# Designing a minibinder against Sm protein F

The target is eukaryotic Sm protein F.

Target sequence: MSFVPLNPRPMLQSLINEDVLVRLKWGQTEYKGRLVSVDSYMNLQLSGTEEFIDGKSTGSLGEVLIRCNNVLWVSAYKNVEMKDVHMEES

Starting binder sequence: SPKNPKNLKGVEVERPDGSKTIIPPGFVVTKKITEKEARKKIKKIMKKVIKDQPDLKPVKDYIIDLFMSQFRELKKELEN

Here is the predicted structure of the unmutated complex.
Amino acid sequence: MSFVPLNPRPMLQSLINEDVLVRLKWGQTEYKGRLVSVDSYMNLQLSGTEEFIDGKSTGSLGEVLIRCNNVLWVSAYKNVEMKDVHMEES
Amino acid sequence: SPKNPKNLKGVEVERPDGSKTIIPPGFVVTKKITEKEARKKIKKIMKKVIKDQPDLKPVKDYIIDLFMSQFRELKKELEN
């Protein structure tokens, strides 16, 4: 049973330079790569990008520009800092 | 900045393992879009997001409210 709440908040530039999975709105398509830049419309530039359709790799694409209108969500899953580890001080 | 295009920022959600999901707004705010229309667009986006990531369901309405708070602020700026 997990007691750690989800805390949604307005995005800052928290995923720049992280490895991300980008899910598109259509085509059962995902891109895995390093998030290099995000513009003011949330268009995404990835490097080292691999494309997956229905969970199966279709190839490496290198640098990819993903139009914001196509993006459903972006997830980062790199190593987690231990800041959620509860430390009982007293 | 006034020099940058103005639109809604995404919403981020951090999970207990520290991983984050970013949900973009999925549309561009203009002077003509109403609060009712914006909420409808955001609800539609969230339906698709929850289908992929059902653990976000308990905070769906909170996420929508975050987008709407940004929308109201941006509309106020566009009127100036």
């Amino acid at each position: 049973m997990s007691f750690v709440p989800l805390n949604p908040r307005p995005m800052l530039q928290s995923l720049i330079n992280e490895d991300v999975l980008v899910r598109l709105k259509w085509g059962q398509t995902e891109y895995k790569g390093r998030l290099v830049s995000v513009d003011s419309y949330m268009n995404l530039q990835l490097s080292g990008t691999e494309e997956f359709i229905d969970g199966k790799s279709t190839g490496s694409l290198g640098e990819v520009l993903i139009r914001c209108n196509n993006v459903l969500w972006v997830s980062a899953y790199k190593n987690v800092e231990m800041k959620d580890v509860h430390m009982e001080e007293s | 900045s006034p020099k940058n295009p103005k639109n809604l920022k995404g919403v981020e959600v951090e999970r207990p393992d520290g991983s984050k999901t970013i949900i973009p707004p999925g549309f561009v705010v203009t002077k003509k879009i109403t609060e009712k229309e914006a909420r409808k667009k955001i609800k539609k986006i969230m339906k698709k997001v929850i289908k992929d990531q059902p653990d976000l369901k308990p905070v769906k309405d909170y996420i929508i409210d975050l987008f709407m708070s940004q929308f109201r602020e941006l509309k106020k700026e566009l009127e100036n």

All structures and changes in binding described here come from computation, not measurement.

## Round 1: V49Y + Y62R + L66E

How does the starting binder respond to V49Y + Y62R + L66E? It underperforms badly in silico, and no reliable complex emerges. Binder V49 originally rests against target L72, while the binder's Y62 and L66 both cover target P8. Adding charge beside that proline and bulk beside the leucine may disrupt two nonpolar patches at once.

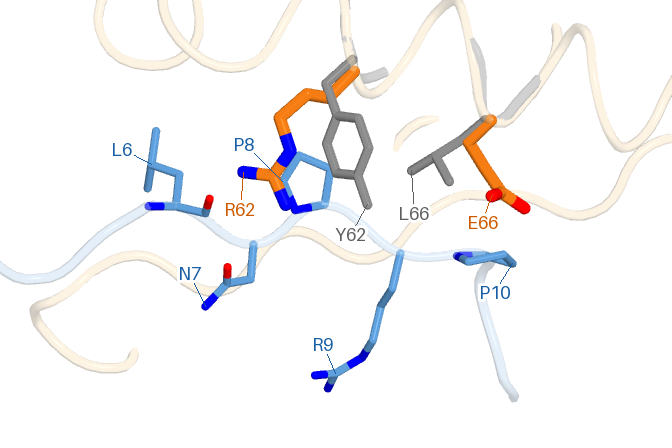
L66E and Y62R near target P8, R9 and P10, with old side chains gray, new ones orange and target residues blue. The close-ups each come from a single predicted structure, whose polar contacts are dashed; a bond that most other predictions lack is treated as absent in the text.

## Round 2: R15K + D52N + L56E

What comes of R15K + D52N + L56E? The variant falls far behind in the prediction, with no dependable pose. Binder D52 forms a salt bridge with target R23 and a hydrogen bond to target W73, whereas the other two positions only graze target L6. Neutral asparagine cannot keep the salt bridge, one plausible cause.

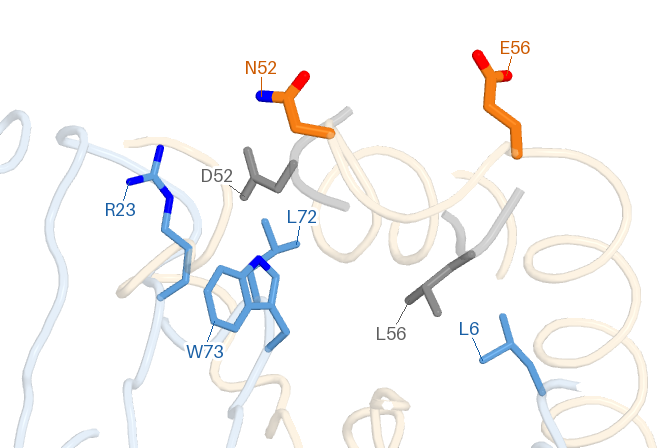
D52N and L56E beside target L6, R23 and W73.

## Round 3: P24R + R39I + M46L

Does P24R + R39I + M46L change the picture? The calculation strongly disfavors it and cannot place the binder with confidence. Of the three binder residues, only P24 has steady contacts, against target M42 and V71. A charged arginine probably suits these greasy neighbors poorly, though the helix mutations could also disturb the binder's fold.

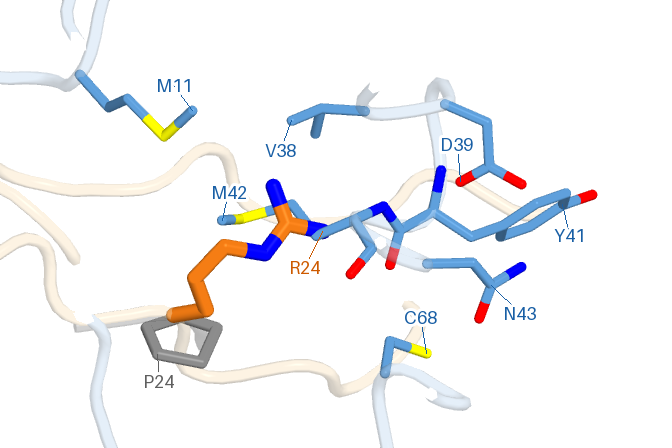
P24R with target M11, Y41, M42 and C68.

## Round 4: E12I + P24K + P25E

Where does E12I + P24K + P25E land? It is predicted to weaken binding greatly, leaving the pose uncertain. Isoleucine cannot reproduce binder E12's salt bridge to target R9, and lysine again brings charge to the nonpolar site at binder position 24. Binder P25 only brushes target M42.

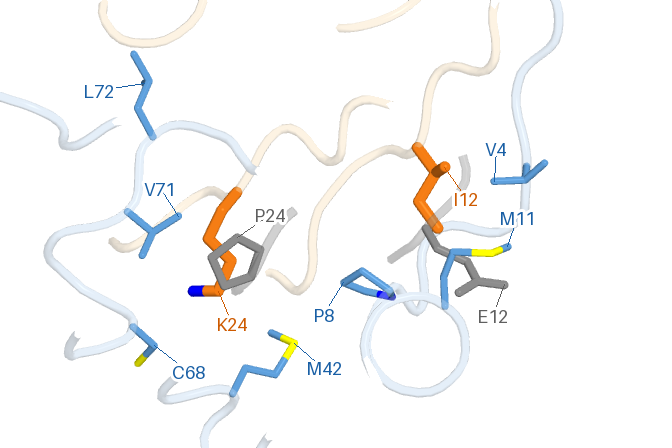
E12I and P24K among target P8, M11, M42 and V71.

## Round 5: R15I + G26R + D52K

How does R15I + G26R + D52K compare with the start? It comes out far behind in the prediction and yields no trustworthy complex. Lysine at binder position 52 replaces attraction to target R23 with likely repulsion. Binder G26 lies near target K25, so arginine there may add another clash of like charges.

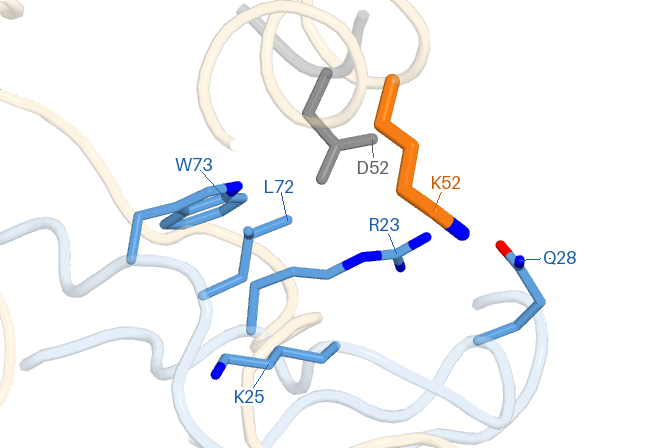
D52K near target R23, K25 and W73.

## Round 6: V49A + L56F

What happens with V49A + L56F? The pair underperforms by a wide margin in silico, without a settled pose. Alanine offers target L72 less surface than binder V49 does, while phenylalanine enlarges a residue that hardly reaches target L6. Together with round 1, this suggests that size matters at binder position 49, although neither round tests it alone.

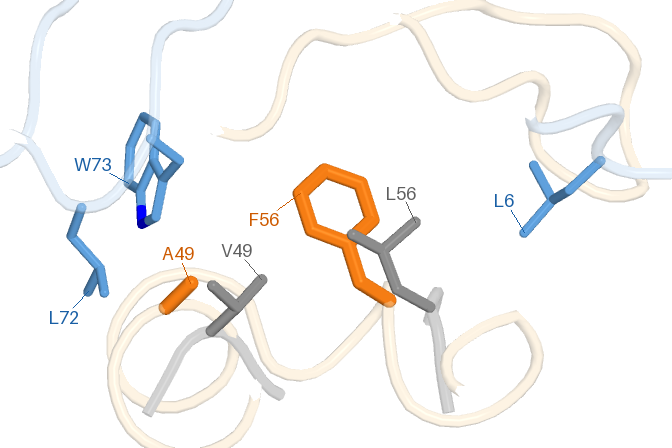
V49A and L56F with target L6, L72 and W73.

## Round 7: P24M + Q53H

What does P24M + Q53H do? It outperforms the start in silico, and both mutations pass into the current lead.

Binder M24 keeps proline's contacts with target M42 and V71, reaches target L12, and forms a backbone hydrogen bond with target L72. Unlike proline, methionine has a backbone NH to donate, and unlike arginine or lysine it is nonpolar. That combination may explain the gain. Binder H53 stays against target W73 but loses glutamine's hydrogen bond to target S75. Elsewhere, binder K48 gains a hydrogen bond to the target K25 backbone, while contacts with target V4, L6 and M11 rearrange.

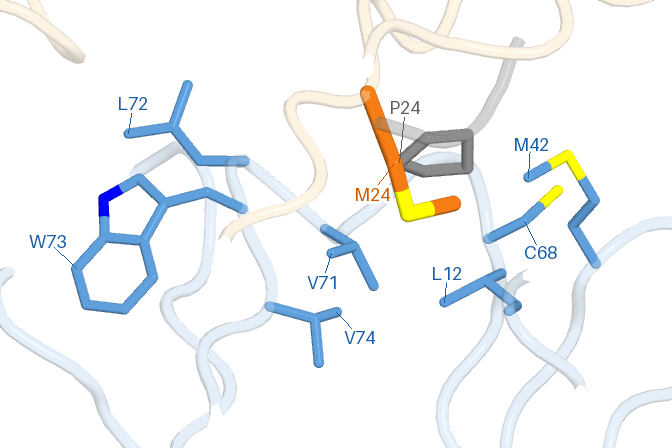
P24M with target L12, M42, V71 and L72.

## Round 8: V13F + G18W + K48S

How does the current lead take V13F + G18W + K48S? The calculation heavily disfavors the variant, which adopts a different pose. Binder position 13 leaves target L6 for target F52, and the new tryptophan only skims target W73. Serine retains neither of binder K48's contacts, with target K25 and L72. Losing that anchor while adding two large rings may displace the binder.

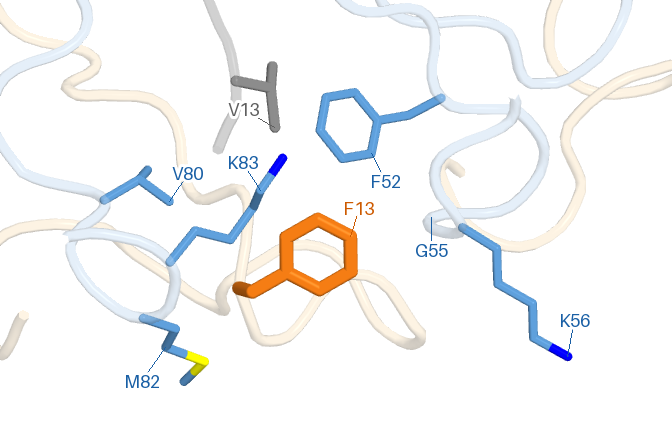
V13F with target F52, K56 and M82.

## Round 9: L8S + D17S + T21S

What is the effect of L8S + D17S + T21S? Predicted binding weakens sharply, and no convincing pose remains. Binder T21 lies against target W73 and hydrogen-bonds to target S75. Serine keeps the hydroxyl but lacks the methyl group, which may cost packing and strand stability. Binder L8's light touch on target M42 and binder D17's backbone hydrogen bond to target K78 could also suffer.

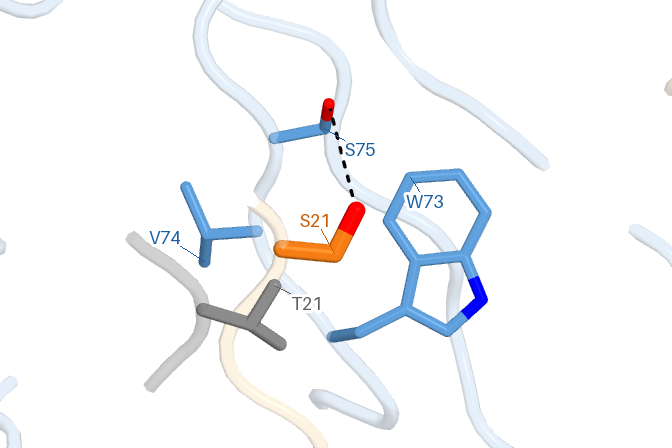
T21S beside target W73, V74 and S75.

## Round 10: G10K + V11T + Q70D

How does G10K + V11T + Q70D fare? It finishes far behind the current lead in the prediction, with no reliable placement. Binder Q70 hydrogen-bonds to the backbone of target P8, a donor role that aspartate cannot fill. Binder G10 and V11 make only faint contacts around target P10, so contacts say little about their part.

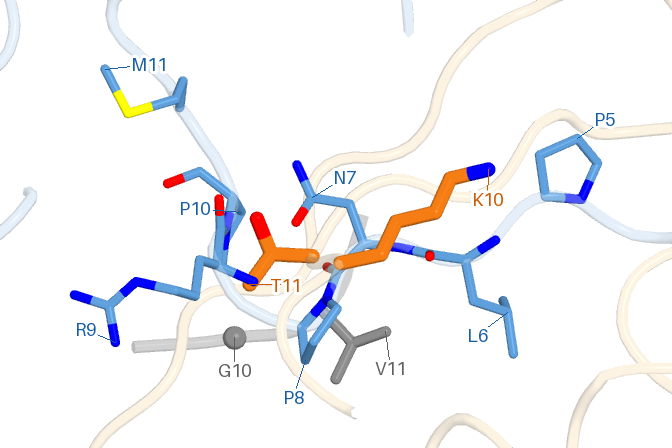
G10K and V11T along target N7, P8, R9 and P10.

## Round 11: K20Y + I63H

What follows from K20Y + I63H? The variant greatly underperforms in silico, and its pose is unresolved. Binder K20 lies against target L15 and pairs its backbone with target A76, while binder I63 contacts target L6. A rigid tyrosine may fit less well than lysine's flexible chain, and histidine is a more polar partner for leucine.

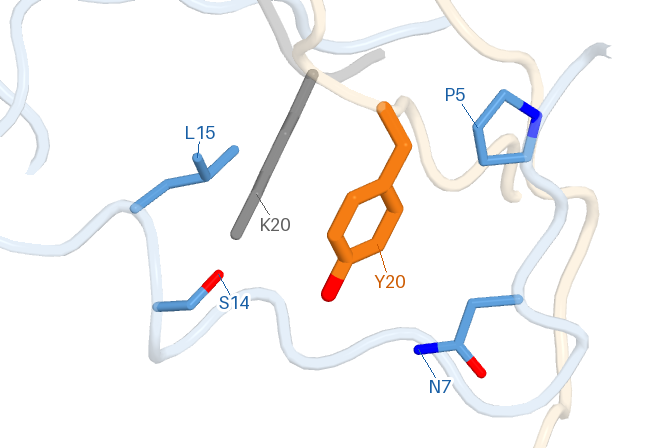
K20Y near target P5, N7, S14 and L15.

## Round 12: K9Q + P25S + V59Y

Where does K9Q + P25S + V59Y leave the design? It comes out far ahead in the prediction and becomes the current lead, with all three mutations kept.

The pose shifts. Binder position 59 moves from target M1 and V4 to target M1 and F3, where tyrosine offers an aromatic partner. Binder Q9 makes only glancing contacts, and binder S25 has no steady ones. Binder G10 gains backbone hydrogen bonding with target L6, and binder L8 settles against target P8 and M42, while binder M24 loses target M42 and binder L66 loses target P8. The benefit may come from this broader reseating of the target's N-terminal segment.

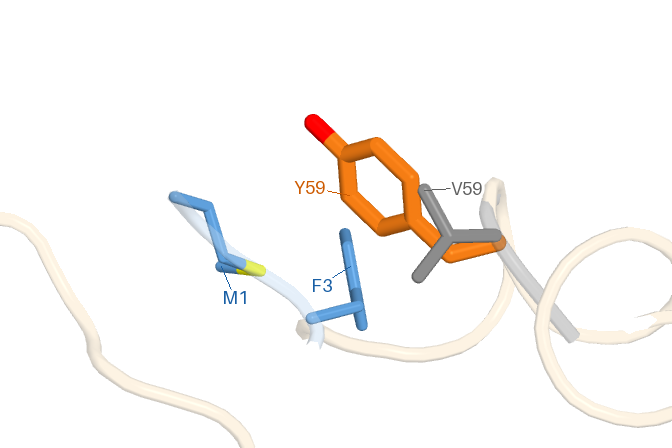
V59Y with target M1 and F3.

## Round 13: S19V + I23Y + Q70R

What does the calculation make of S19V + I23Y + Q70R? It favors the variant, and all three mutations join the current lead.

Binder Y23 rests on target W73, which isoleucine hardly reached, so ring-to-ring packing may contribute. Binder V19 has no steady contact, and binder R70 merely brushes target L6 and N7, so contacts do not explain any role they play. The binder also gains packing from E12 to target L6, T21 to target S75 and M24 to target M42, while its L56 loses target M1.

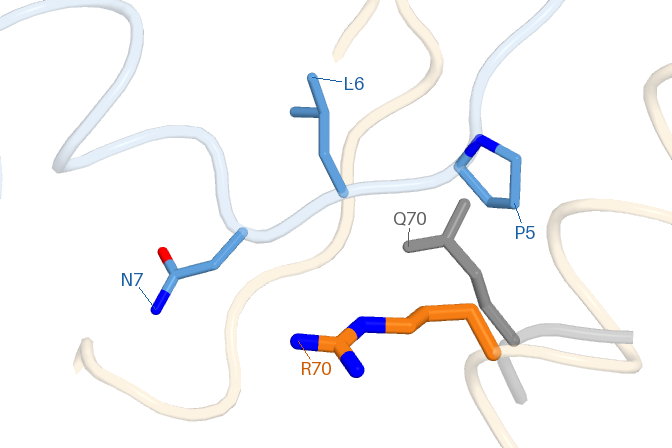
Q70R near target P5, L6 and N7.

## Round 14: L8M + I22R + L66M

How does L8M + I22R + L66M compare? The trio is predicted to weaken binding severely, and the complex becomes uncertain. Binder I22 sits against target M11 and L12 while its backbone pairs with target V74, so arginine would bring charge into a nonpolar site. The methionines are milder changes, replacing binder L8 against target M42 and binder L66 against target F3 and P5.

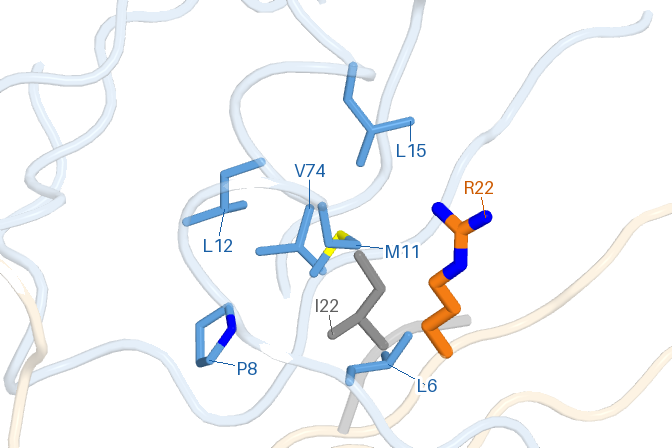
I22R among target M11, L12, L15 and V74.

## Round 15: K6R + E12R + R70G

What results from K6R + E12R + R70G? The calculation strongly disfavors it and finds no dependable pose. Binder E12 now pairs its backbone with target V4 and lies against target L6 and M11, where a longer, oppositely charged side chain may fit poorly. Binder K6 and R70 contribute little contact, but glycine could loosen the second helix.

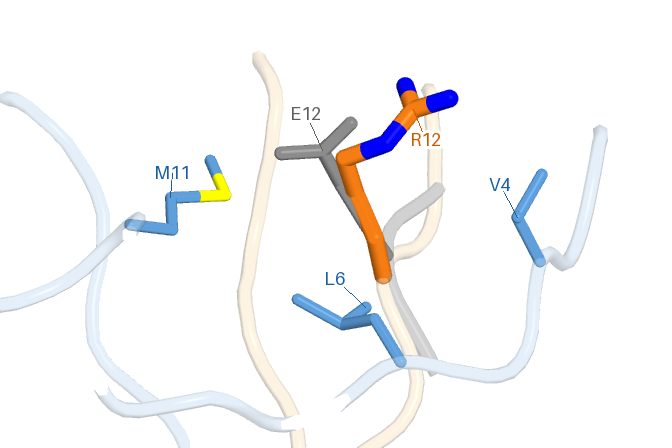
E12R beside target V4, L6 and M11.

## Round 16: R15S + I22L + D52E

What happens under R15S + I22L + D52E? The variant trails far behind in silico, without a credible pose. Leucine keeps binder I22's nonpolar character but changes its branching against target M11 and L12. Glutamate keeps binder D52's charge but lengthens its reach toward target R23 and W73. Exact geometry may therefore matter. However, every mutation of D52 comes with one of binder R15, which here only grazes target M1, so their effects cannot be separated.

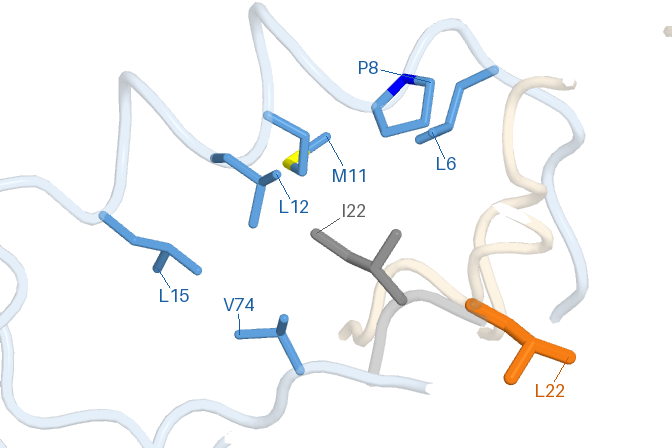
I22L among target M11, L12, L15 and V74.

## What this target wants from a binder

The best design comes from round 13 and carries K9Q + S19V + I23Y + P24M + P25S + Q53H + V59Y + Q70R. It far outperforms the start in silico, with a confidently predicted interface.

Final binder sequence: SPKNPKNLQGVEVERPDGVKTIYMSGFVVTKKITEKEARKKIKKIMKKVIKDHPDLKPYKDYIIDLFMSRFRELKKELEN

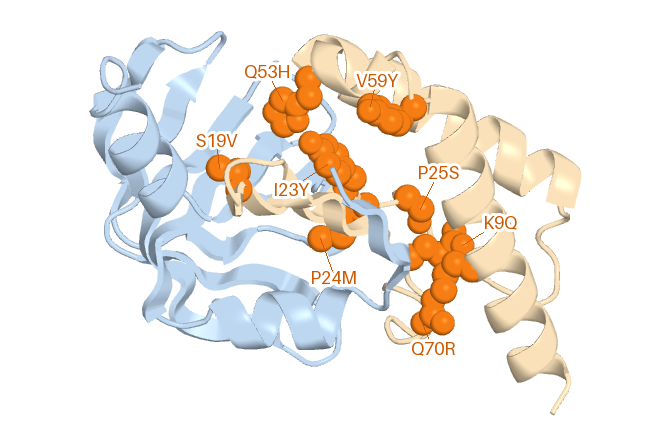
The whole final complex, with the target pale blue, the binder pale orange and side chains that differ from the start as orange spheres.

Because mutations always come in groups, lessons about single positions are inferences. The predictions favor backbone pairing along two target strands: binder G10, E12 and E14 with target L6, V4 and S2, and binder I22 and M24 with target V74 and L72. They favor nonpolar side chains on the second of these, with isoleucine at 22 against target M11 and L12, and methionine at 24 reaching target P8, L12, M42, V71 and L72.

Around target W73, the favored design places threonine at 21, tyrosine at 23 and histidine at 53, plus a short acid at 52 that also pairs with target R23. Target L72 meets binder I45, V49 and K48, whose long chain also hydrogen-bonds to the target K25 backbone. Target F3 is surrounded by the aromatic and aliphatic side chains of binder V13, Y59, Y62, I63 and L66.

The predictions argue against charge at binder positions 22 and 24, resizing V49, shortening K48, and replacing E12 or D52, in the last case even with another acid.